# Fitting a minibinder to a helix-turn-helix regulator

A shallow, mostly nonpolar surface poses a problem of shape: it offers few polar side chains to pair with, so a binder must exclude water by fitting closely. The site studied here, on a helix-turn-helix transcriptional regulator from the Terrabacteria group, was such a surface. The binder was a 70-residue helical miniprotein.

Target sequence, possibly one domain of the protein: MRTLVHPERDQLQLTTILAALSDPIRLRLIRELALAGEMPCGEFASPVAKSTMSHHVRTLREAGVLRVRLQGTQRRLSLRSEDLDARFPGLLSAVLQADASVEDSARSIEPEPREGEEGGMA

Starting binder: SGQYRRQSELLVAYLYSLIKPSPELARRYERRIERLRRRVRRTGSEEVFEDALSLVYEVLAAREAEARAQ

Predicted complex (target, then binder):
Amino acid sequence: MRTLVHPERDQLQLTTILAALSDPIRLRLIRELALAGEMPCGEFASPVAKSTMSHHVRTLREAGVLRVRLQGTQRRLSLRSEDLDARFPGLLSAVLQADASVEDSARSIEPEPREGEEGGMA
Amino acid sequence: SGQYRRQSELLVAYLYSLIKPSPELARRYERRIERLRRRVRRTGSEEVFEDALSLVYEVLAAREAEARAQ
Repeated sequence: MRTLVHPERDQLQLTTILAALSDPIRLRLIRELALAGEMPCGEFASPVAKSTMSHHVRTLREAGVLRVRLQGTQRRLSLRSEDLDARFPGLLSAVLQADASVEDSARSIEPEPREGEEGGMA
Repeated sequence: SGQYRRQSELLVAYLYSLIKPSPELARRYERRIERLRRRVRRTGSEEVFEDALSLVYEVLAAREAEARAQ
């Protein structure tokens, strides 16, 4: 069984965090966690496969952006806001504010199941 | 590549947020941050990204020093 490793606050690296925050899917996850607090990993609505989502979560965990807490068979996700703000004050807020237009684009990916082109009638 | 431009834009936004509460830091860094922002828009190169990182650490250190003096 692999142990879930979370970097210590003093081990956070700005370049690693920036790389982790430079993906639209990961930013959507972060924004949802900012609104909801802790949530089960399986409740995140995502257009990507579960294995791809697992890699996104691992990327954020290893960068120190989120915490994964094991509760029975569930993995529960939450932001490490306190550690991020202690090391890089205001970084997460600045990133989320700068990404507002990308957020609008990411939200529009839902149309494919119904609102897709005429050929998308399933 | 577009990766460096996007990350550099985030660093510029962060730099402005870091100096905003302090008139002293704003006076010291605002022009340098604005020049960096223009470079990011123009090229978005790895060199510009490294310059942005360097400036963030410089401003963080200056901000910490200001806080300690108070």

All structures and outcomes were computed, not measured, so every effect on binding is a prediction.

Binder helix 1 ran across target L14, L18, S22 and V95 and reached the target's F88–P89–G90 loop. Binder helix 3 lay against target L14, T15, L18 and F88. A script chose the replacements and applied each set to the current lead, the best design up to that point. Residues belong to the binder unless marked as the target's.

## Trial 1: Q7I/L11A

In helix 1, Q7 rested on target L18, and L11 on target L14 and L18. For this variant, we'd expect stronger binding than for the starting design, and it became the current lead.

I7 kept the contact with target L18, A11 only grazed it, and L10 traded it for target L21. A nonpolar residue at 7 and less bulk at 11 may have seated the helix better, though their effects could not be separated.

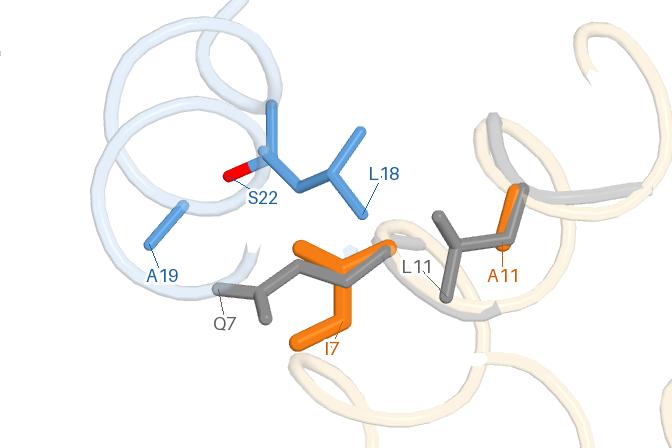
Q7I/L11A near target L18, A19 and S22, with the old binder laid onto the new pose; old side chains are gray, new ones orange and target residues blue. The close-ups each come from a single predicted structure, whose polar contacts are dashed; the text goes by what most predictions agree on, which may be fewer bonds.

## Trial 2: L10M/Y57L

L10 lay against target L21, S22 and V95, and Y57, in helix 3, against target L14. Seemingly, the variant's predicted affinity was far below the current lead's, and it was discarded.

M10 retained target L21 and V95, while L57 scarcely reached target L14. Lost aromatic coverage, a more flexible chain at 10, or both could have been responsible.

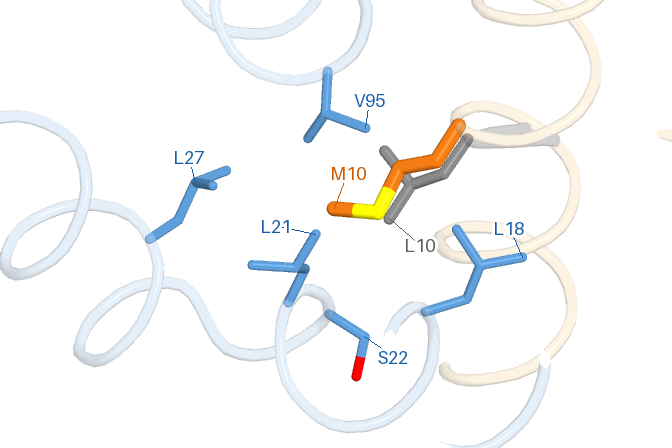
L10M with target L18, L21, S22, L27 and V95.

## Trial 3: S17H/L53I

S17 in helix 1 brushed target G90 and A94; L53 in helix 3 sat on target L14. Predicted binding after these replacements was tentatively unchanged, so the current lead stayed.

H17 settled against target G90 and A94, and I53 added target T15, while F49 lost target L18. The extra contacts apparently brought no net benefit.

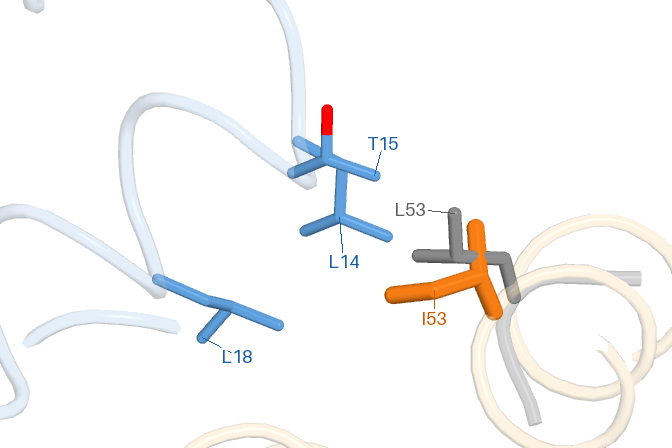
L53I with target L14, T15 and L18.

## Trial 4: Y14M/S17N

Y14, in helix 1, hydrogen-bonded to the backbone of target F88 and P89 and covered target F88 through L91. S17 lightly touched target G90 and A94. The variant was predicted to preserve affinity and was not adopted.

M14 kept much of the packing without the hydrogen bonds. N17 formed its own, to the target G90 backbone and to target S93 and Q97, which may have compensated.

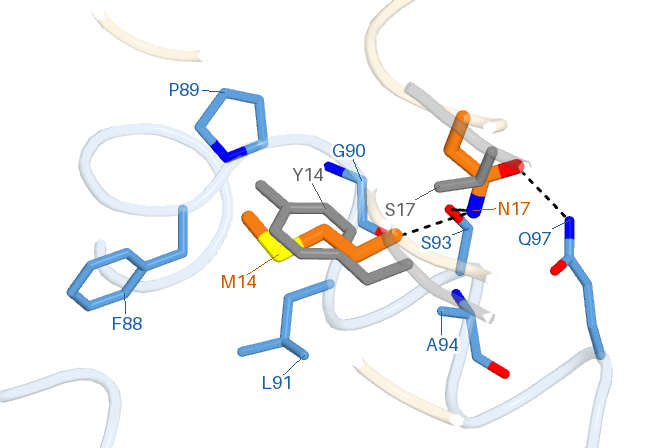
Y14M/S17N with target F88–L91, S93, A94 and Q97.

## Trial 5: R5K/L10I

R5 in helix 1 had no lasting target contact, whereas L10 touched target L21, S22 and V95. We'd expect this variant to bind much more weakly than the current lead, which was kept.

K5 also stayed clear, making L10I the likelier cause. I10 touched target L18 and V95 but lost L21 and S22; branching close to the backbone may have given it the wrong shape.

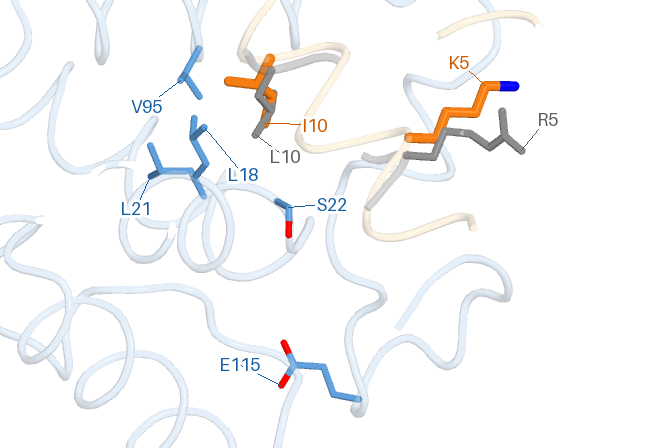
R5K/L10I with target L18, L21, S22, V95 and E115.

## Trial 6: A11V/L60I

A11 grazed target L18, and L60 in helix 3 grazed target F88 and P89. Modelled affinity appeared to fall sharply, and the pair was dropped.

V11 now pressed on target L18 and I60 on target F88, but R6 lost target S22 and L10 lost target L21. Either β-branched side chain could have nudged helix 1 out of its seat.

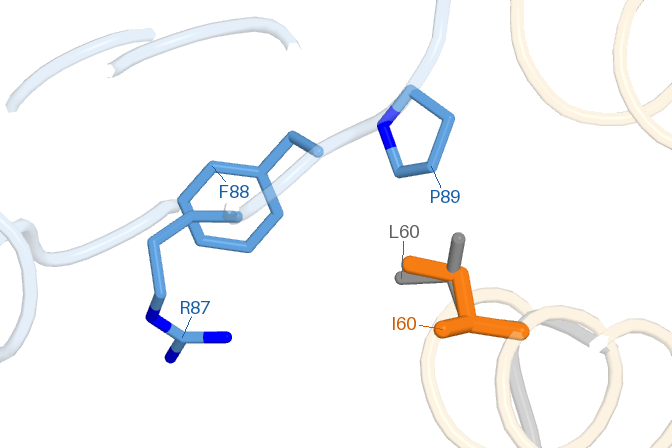
L60I near target R87, F88 and P89, with the old binder laid onto the new pose.

## Trial 7: L10R/L53Q

L10 met target L21, S22 and V95, and L53 met target L14. Binding after the change was, as a tentative prediction, greatly reduced. The current lead stood.

R10 still touched target V95 and gained a hydrogen bond to the target L21 backbone and a salt bridge with target D99. Q53 stayed on target L14, which Y57 left for target F88. The new polar bonds probably could not repay the lost leucine packing.

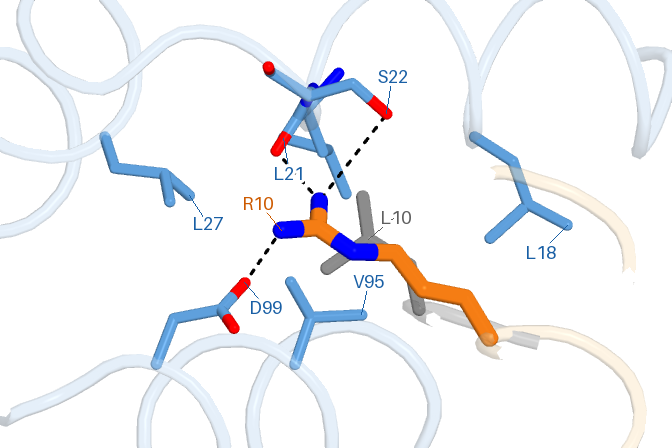
L10R with target L18, L21, S22, L27, V95 and D99.

## Trial 8: I7S/F49E

I7 rested on target L18, and F49, in helix 3, on target T15 and L18. This variant was predicted to be affinity-preserving and was not carried forward.

S7 still touched target L18 and made a backbone hydrogen bond to target S22. E49 hardly reached target T15, but L53 picked it up. The ring at 49 thus seemed dispensable.

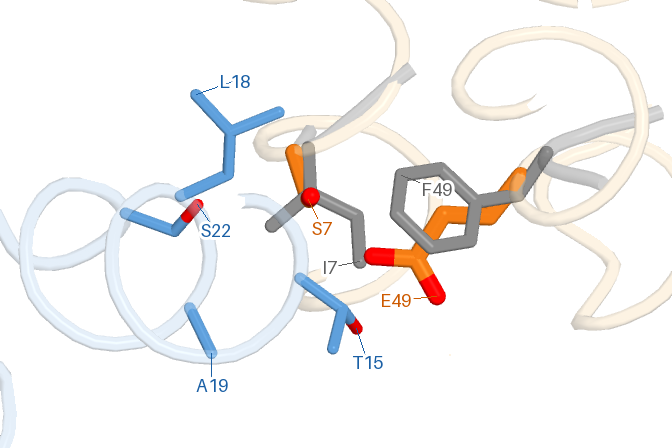
I7S/F49E with target T15, L18, A19 and S22.

## Trial 9: A13Y/L53K

A13 in helix 1 skimmed target A94 and A98, and L53 lay on target L14. We'd expect binding on par with the current lead, which remained in place.

Y13 covered both target alanines, and K53 exchanged its packing for a hydrogen bond to target T15. R6 lost a salt bridge with target D99. Gains and losses may have cancelled.

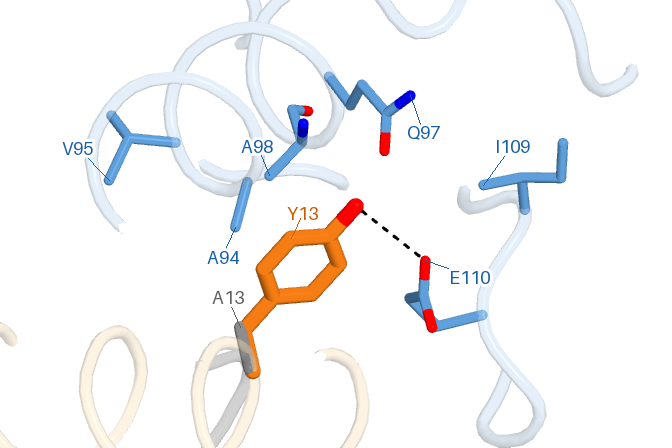
A13Y near target A94, V95, Q97 and A98, with the old binder laid onto the new pose.

## Trial 10: Q3L/F49K

Q3, near the start of helix 1, made no consistent contact; F49 covered target T15 and L18. Seemingly, predicted affinity was higher, and this variant became the current lead.

L3 only brushed target A19 and S22, and K49 target T15. Nearby, however, I7 gained target A19, L10 gained target L18, and L53 gained target T15. The benefit may have come from this resettling, and neither replacement could be credited alone.

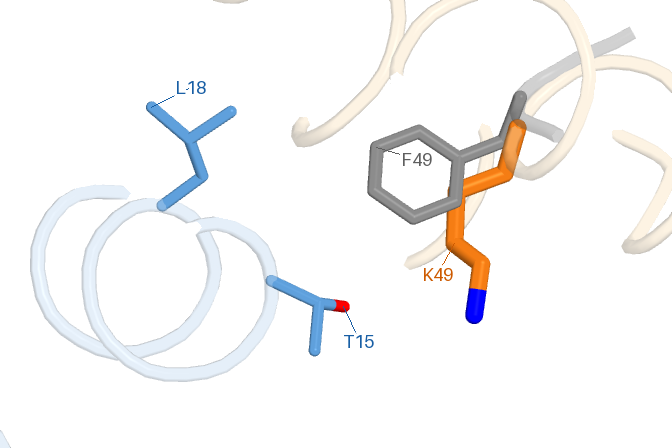
F49K with target T15 and L18.

## Trial 11: L10M/Y14R

L10 now sat among target L18, L21 and V95, while Y14 packed against the target loop and bonded to its backbone. Predicted binding after these replacements was, tentatively, far weaker, and they were rejected.

No reliable pose emerged, so new contacts could not be read. Disturbing both central positions, and putting a charge on a nonpolar patch, was a plausible cause.

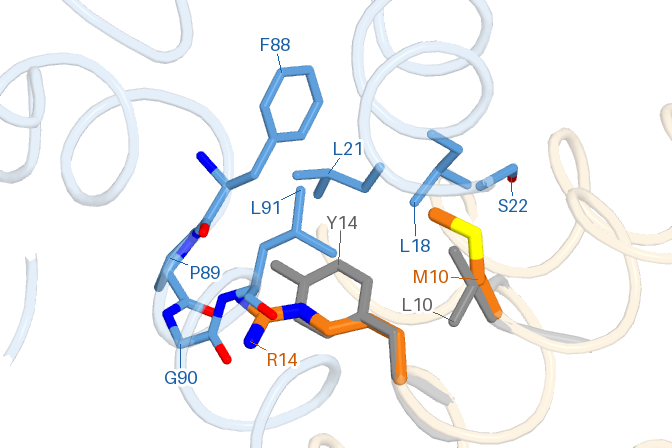
L10M/Y14R laid onto the earlier design's pose, near target L18, L21, S22 and F88–L91.

## Trial 12: L10I/L53F

L10 touched target L18, L21 and V95; L53 touched target L14 and T15. The pair was predicted to lower affinity severely and was set aside.

I10 again missed target L21. F53 extended to target L18, while Y57 lost target F88. The resemblance to trial 5 implicated isoleucine, although crowding by F53 remained possible.

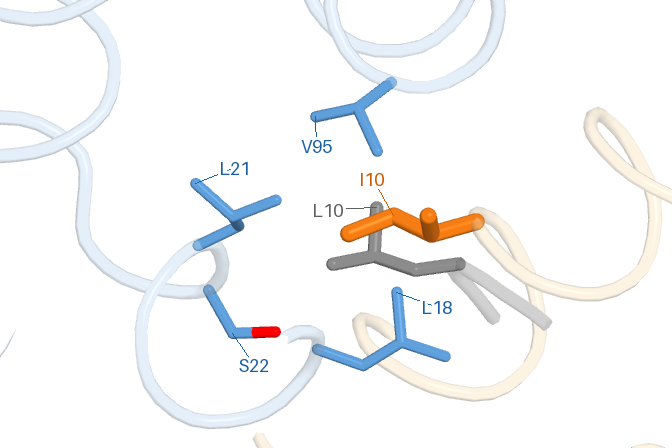
L10I with target L18, L21, S22 and V95.

## Trial 13: I7R/Y57M

I7 lay on target L18 and A19, and Y57 spanned target L14 and F88. For this variant, we'd expect much weaker binding, so the current lead was retained.

R7 kept both neighbors, but M57 made only glancing contact with its two. As in trial 2, losing the tyrosine may have mattered, as may placing a charge beside target L18.

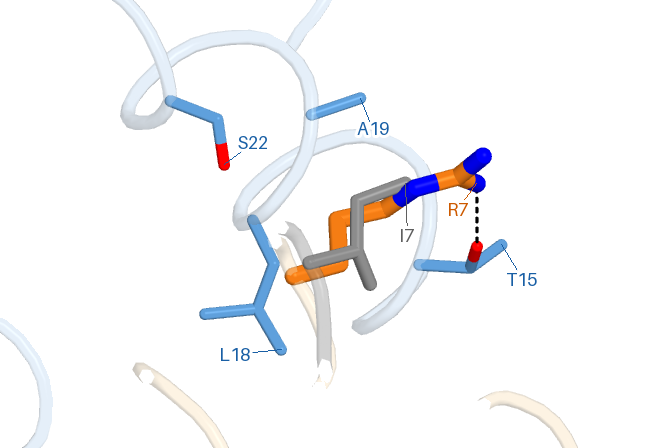
I7R with target T15, L18, A19 and S22.

## Trial 14: K49A/L53V

K49 just reached target T15, and L53 rested on target L14 and T15. Modelled affinity seemed about the same, and the current lead stayed.

A49 had no persistent contact, while V53 kept both of leucine's. This suggested that the lysine itself contributed little and that a smaller nonpolar residue sufficed at 53.

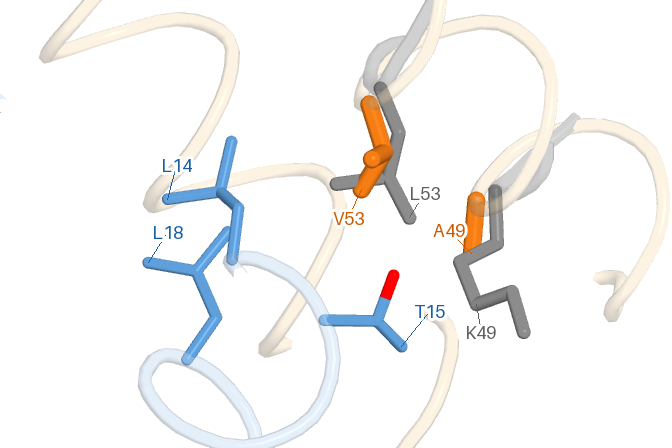
K49A/L53V with target L14, T15 and L18.

## Trial 15: I7Y/L18D

I7 touched target L18 and A19. The binder's own L18, in helix 1, grazed target P89. Binding after the change was tentatively predicted to be much reduced, and the variant was discarded.

The model gave no trustworthy pose. A bulky ring at 7 or a carboxylate beside the target loop could have interfered, but there were no contacts to tell which.

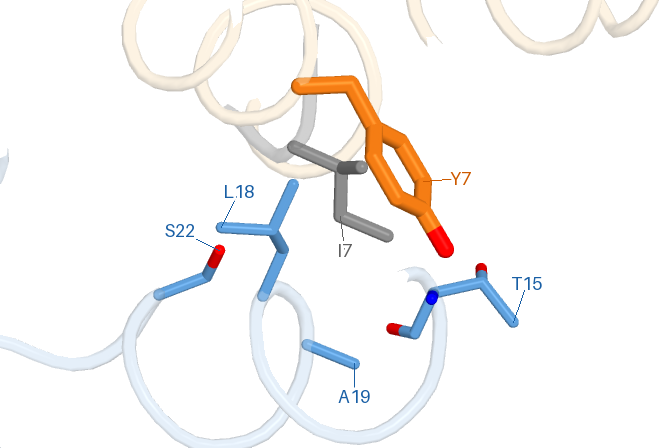
I7Y laid onto the earlier design's pose, near target T15, L18, A19 and S22.

## Trial 16: I7F/L10P

I7 covered target L18 and A19, and L10 target L18, L21 and V95. This variant was predicted to be strongly affinity-lowering and was not kept.

The binder shifted. F7 added target T15, but P10 only skimmed target L18 and V95, and Y57 lost target F88. Proline lacks the amide hydrogen a helix needs, so it may have distorted helix 1 as well as removing leucine's packing.

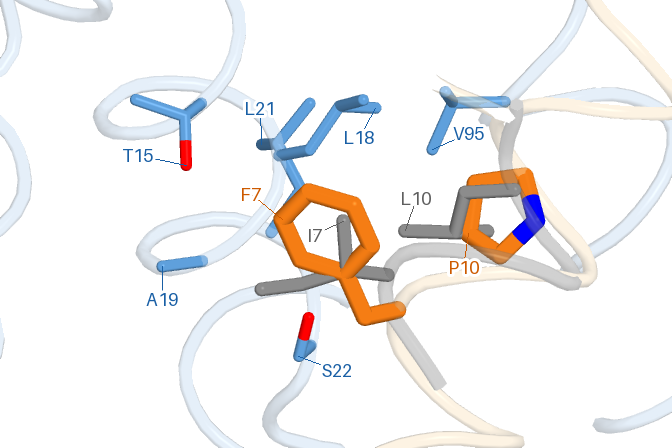
I7F/L10P with target T15, L18, A19, L21, S22 and V95.

## Trial 17: Y14L/L53N

Y14 held the target loop by packing and backbone hydrogen bonds, and L53 lay on target L14 and T15. We'd expect far weaker binding than the current lead's, and the pair was dropped.

The pose moved, taking the new leucine to target L91, A94 and V95, while N53 touched only target T15. I7 lost target L18, and L10 lost target V95. Unlike in trial 4, no new hydrogen bonds replaced the tyrosine's, which may have let the binder slide.

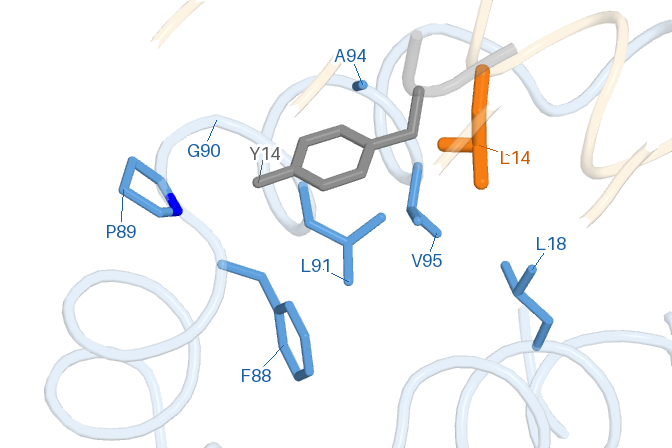
Y14L with target L18, F88–L91, A94 and V95.

## Trial 18: A13I/V56I

A13 lightly touched target A94 and A98, and V56 in helix 3 sat on target L14. Predicted affinity was seemingly level with that of the current lead, which was kept.

I13 packed against both target alanines, and I56 remained on target L14. As in trial 9, position 13 appeared to accept bulk without clear reward.

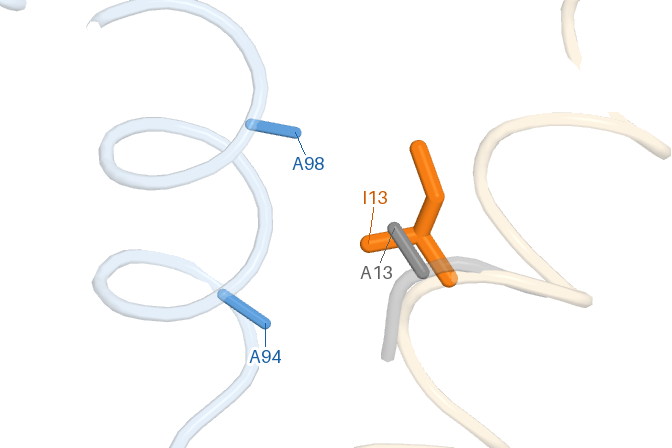
A13I with target A94 and A98.

## Trial 19: L3M/R63K

L3 brushed target A19 and S22, and R63 in helix 3 brushed target P89. Predicted binding after these replacements was tentatively unchanged, and they were not adopted.

M3 settled on target A19, while K63 made no regular contact. Both positions probably lay too near the rim for such conservative changes to matter.

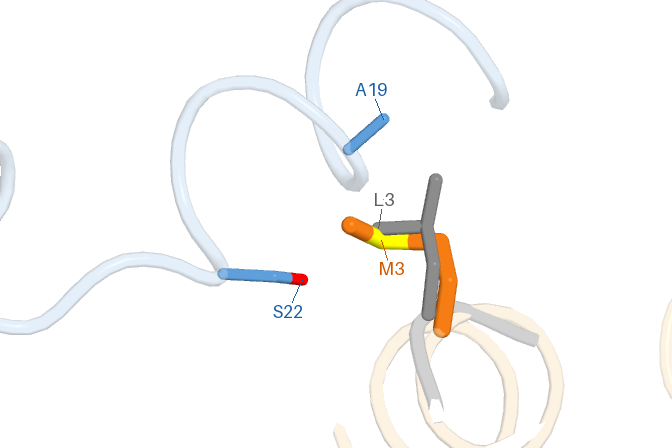
L3M with target A19 and S22.

## The resulting design

The best design came from trial 10 and carried Q3L/Q7I/L11A/F49K. Its interface was modelled with confidence, and its predicted binding was far stronger than the starting design's.

Final binder: SGLYRRISELAVAYLYSLIKPSPELARRYERRIERLRRRVRRTGSEEVKEDALSLVYEVLAAREAEARAQ

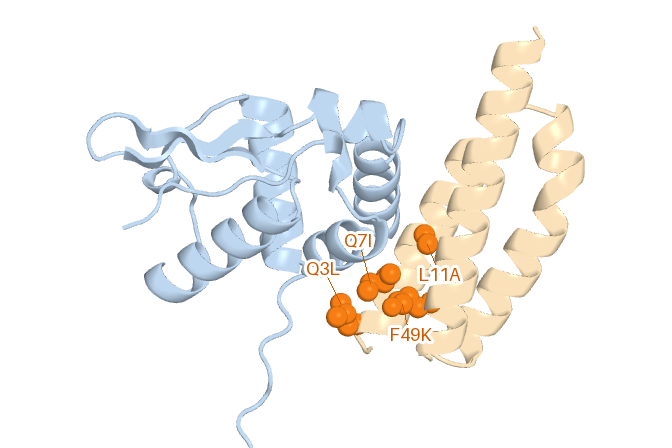
The final complex, with the target pale blue, the binder pale orange and side chains that differ from the start as orange spheres.

## What the target wants from a binder

The predictions favored leucine at binder position 10, among target L18, L21 and V95. Every variant that replaced it fared far worse, although each carried a second change. They also favored Y14, which covered target F88 through L91 and hydrogen-bonded to the loop backbone. Its loss was tolerated only as methionine alongside N17, which supplied other hydrogen bonds.

Around this center, the models favored a modest side chain at 7, such as isoleucine on target L18 and A19, and a small one at 11, with R6 resting on target S22. On helix 3, they favored keeping Y57 across target L14 and F88, with aliphatic residues at 53 and 56 on target L14 and leucine at 60 on target F88. Position 53 allowed some variety, position 49 needed no ring, and enlarging 13 or 17 brought no clear gain.

The predictions argued against β-branching, charge or proline at 10, and against losing the loop hydrogen bonds without a substitute. Less certainly, they argued against large residues at 7, smaller ones at 57, and β-branching at 11 and 60 together. Added contacts alone were a poor guide to predicted affinity.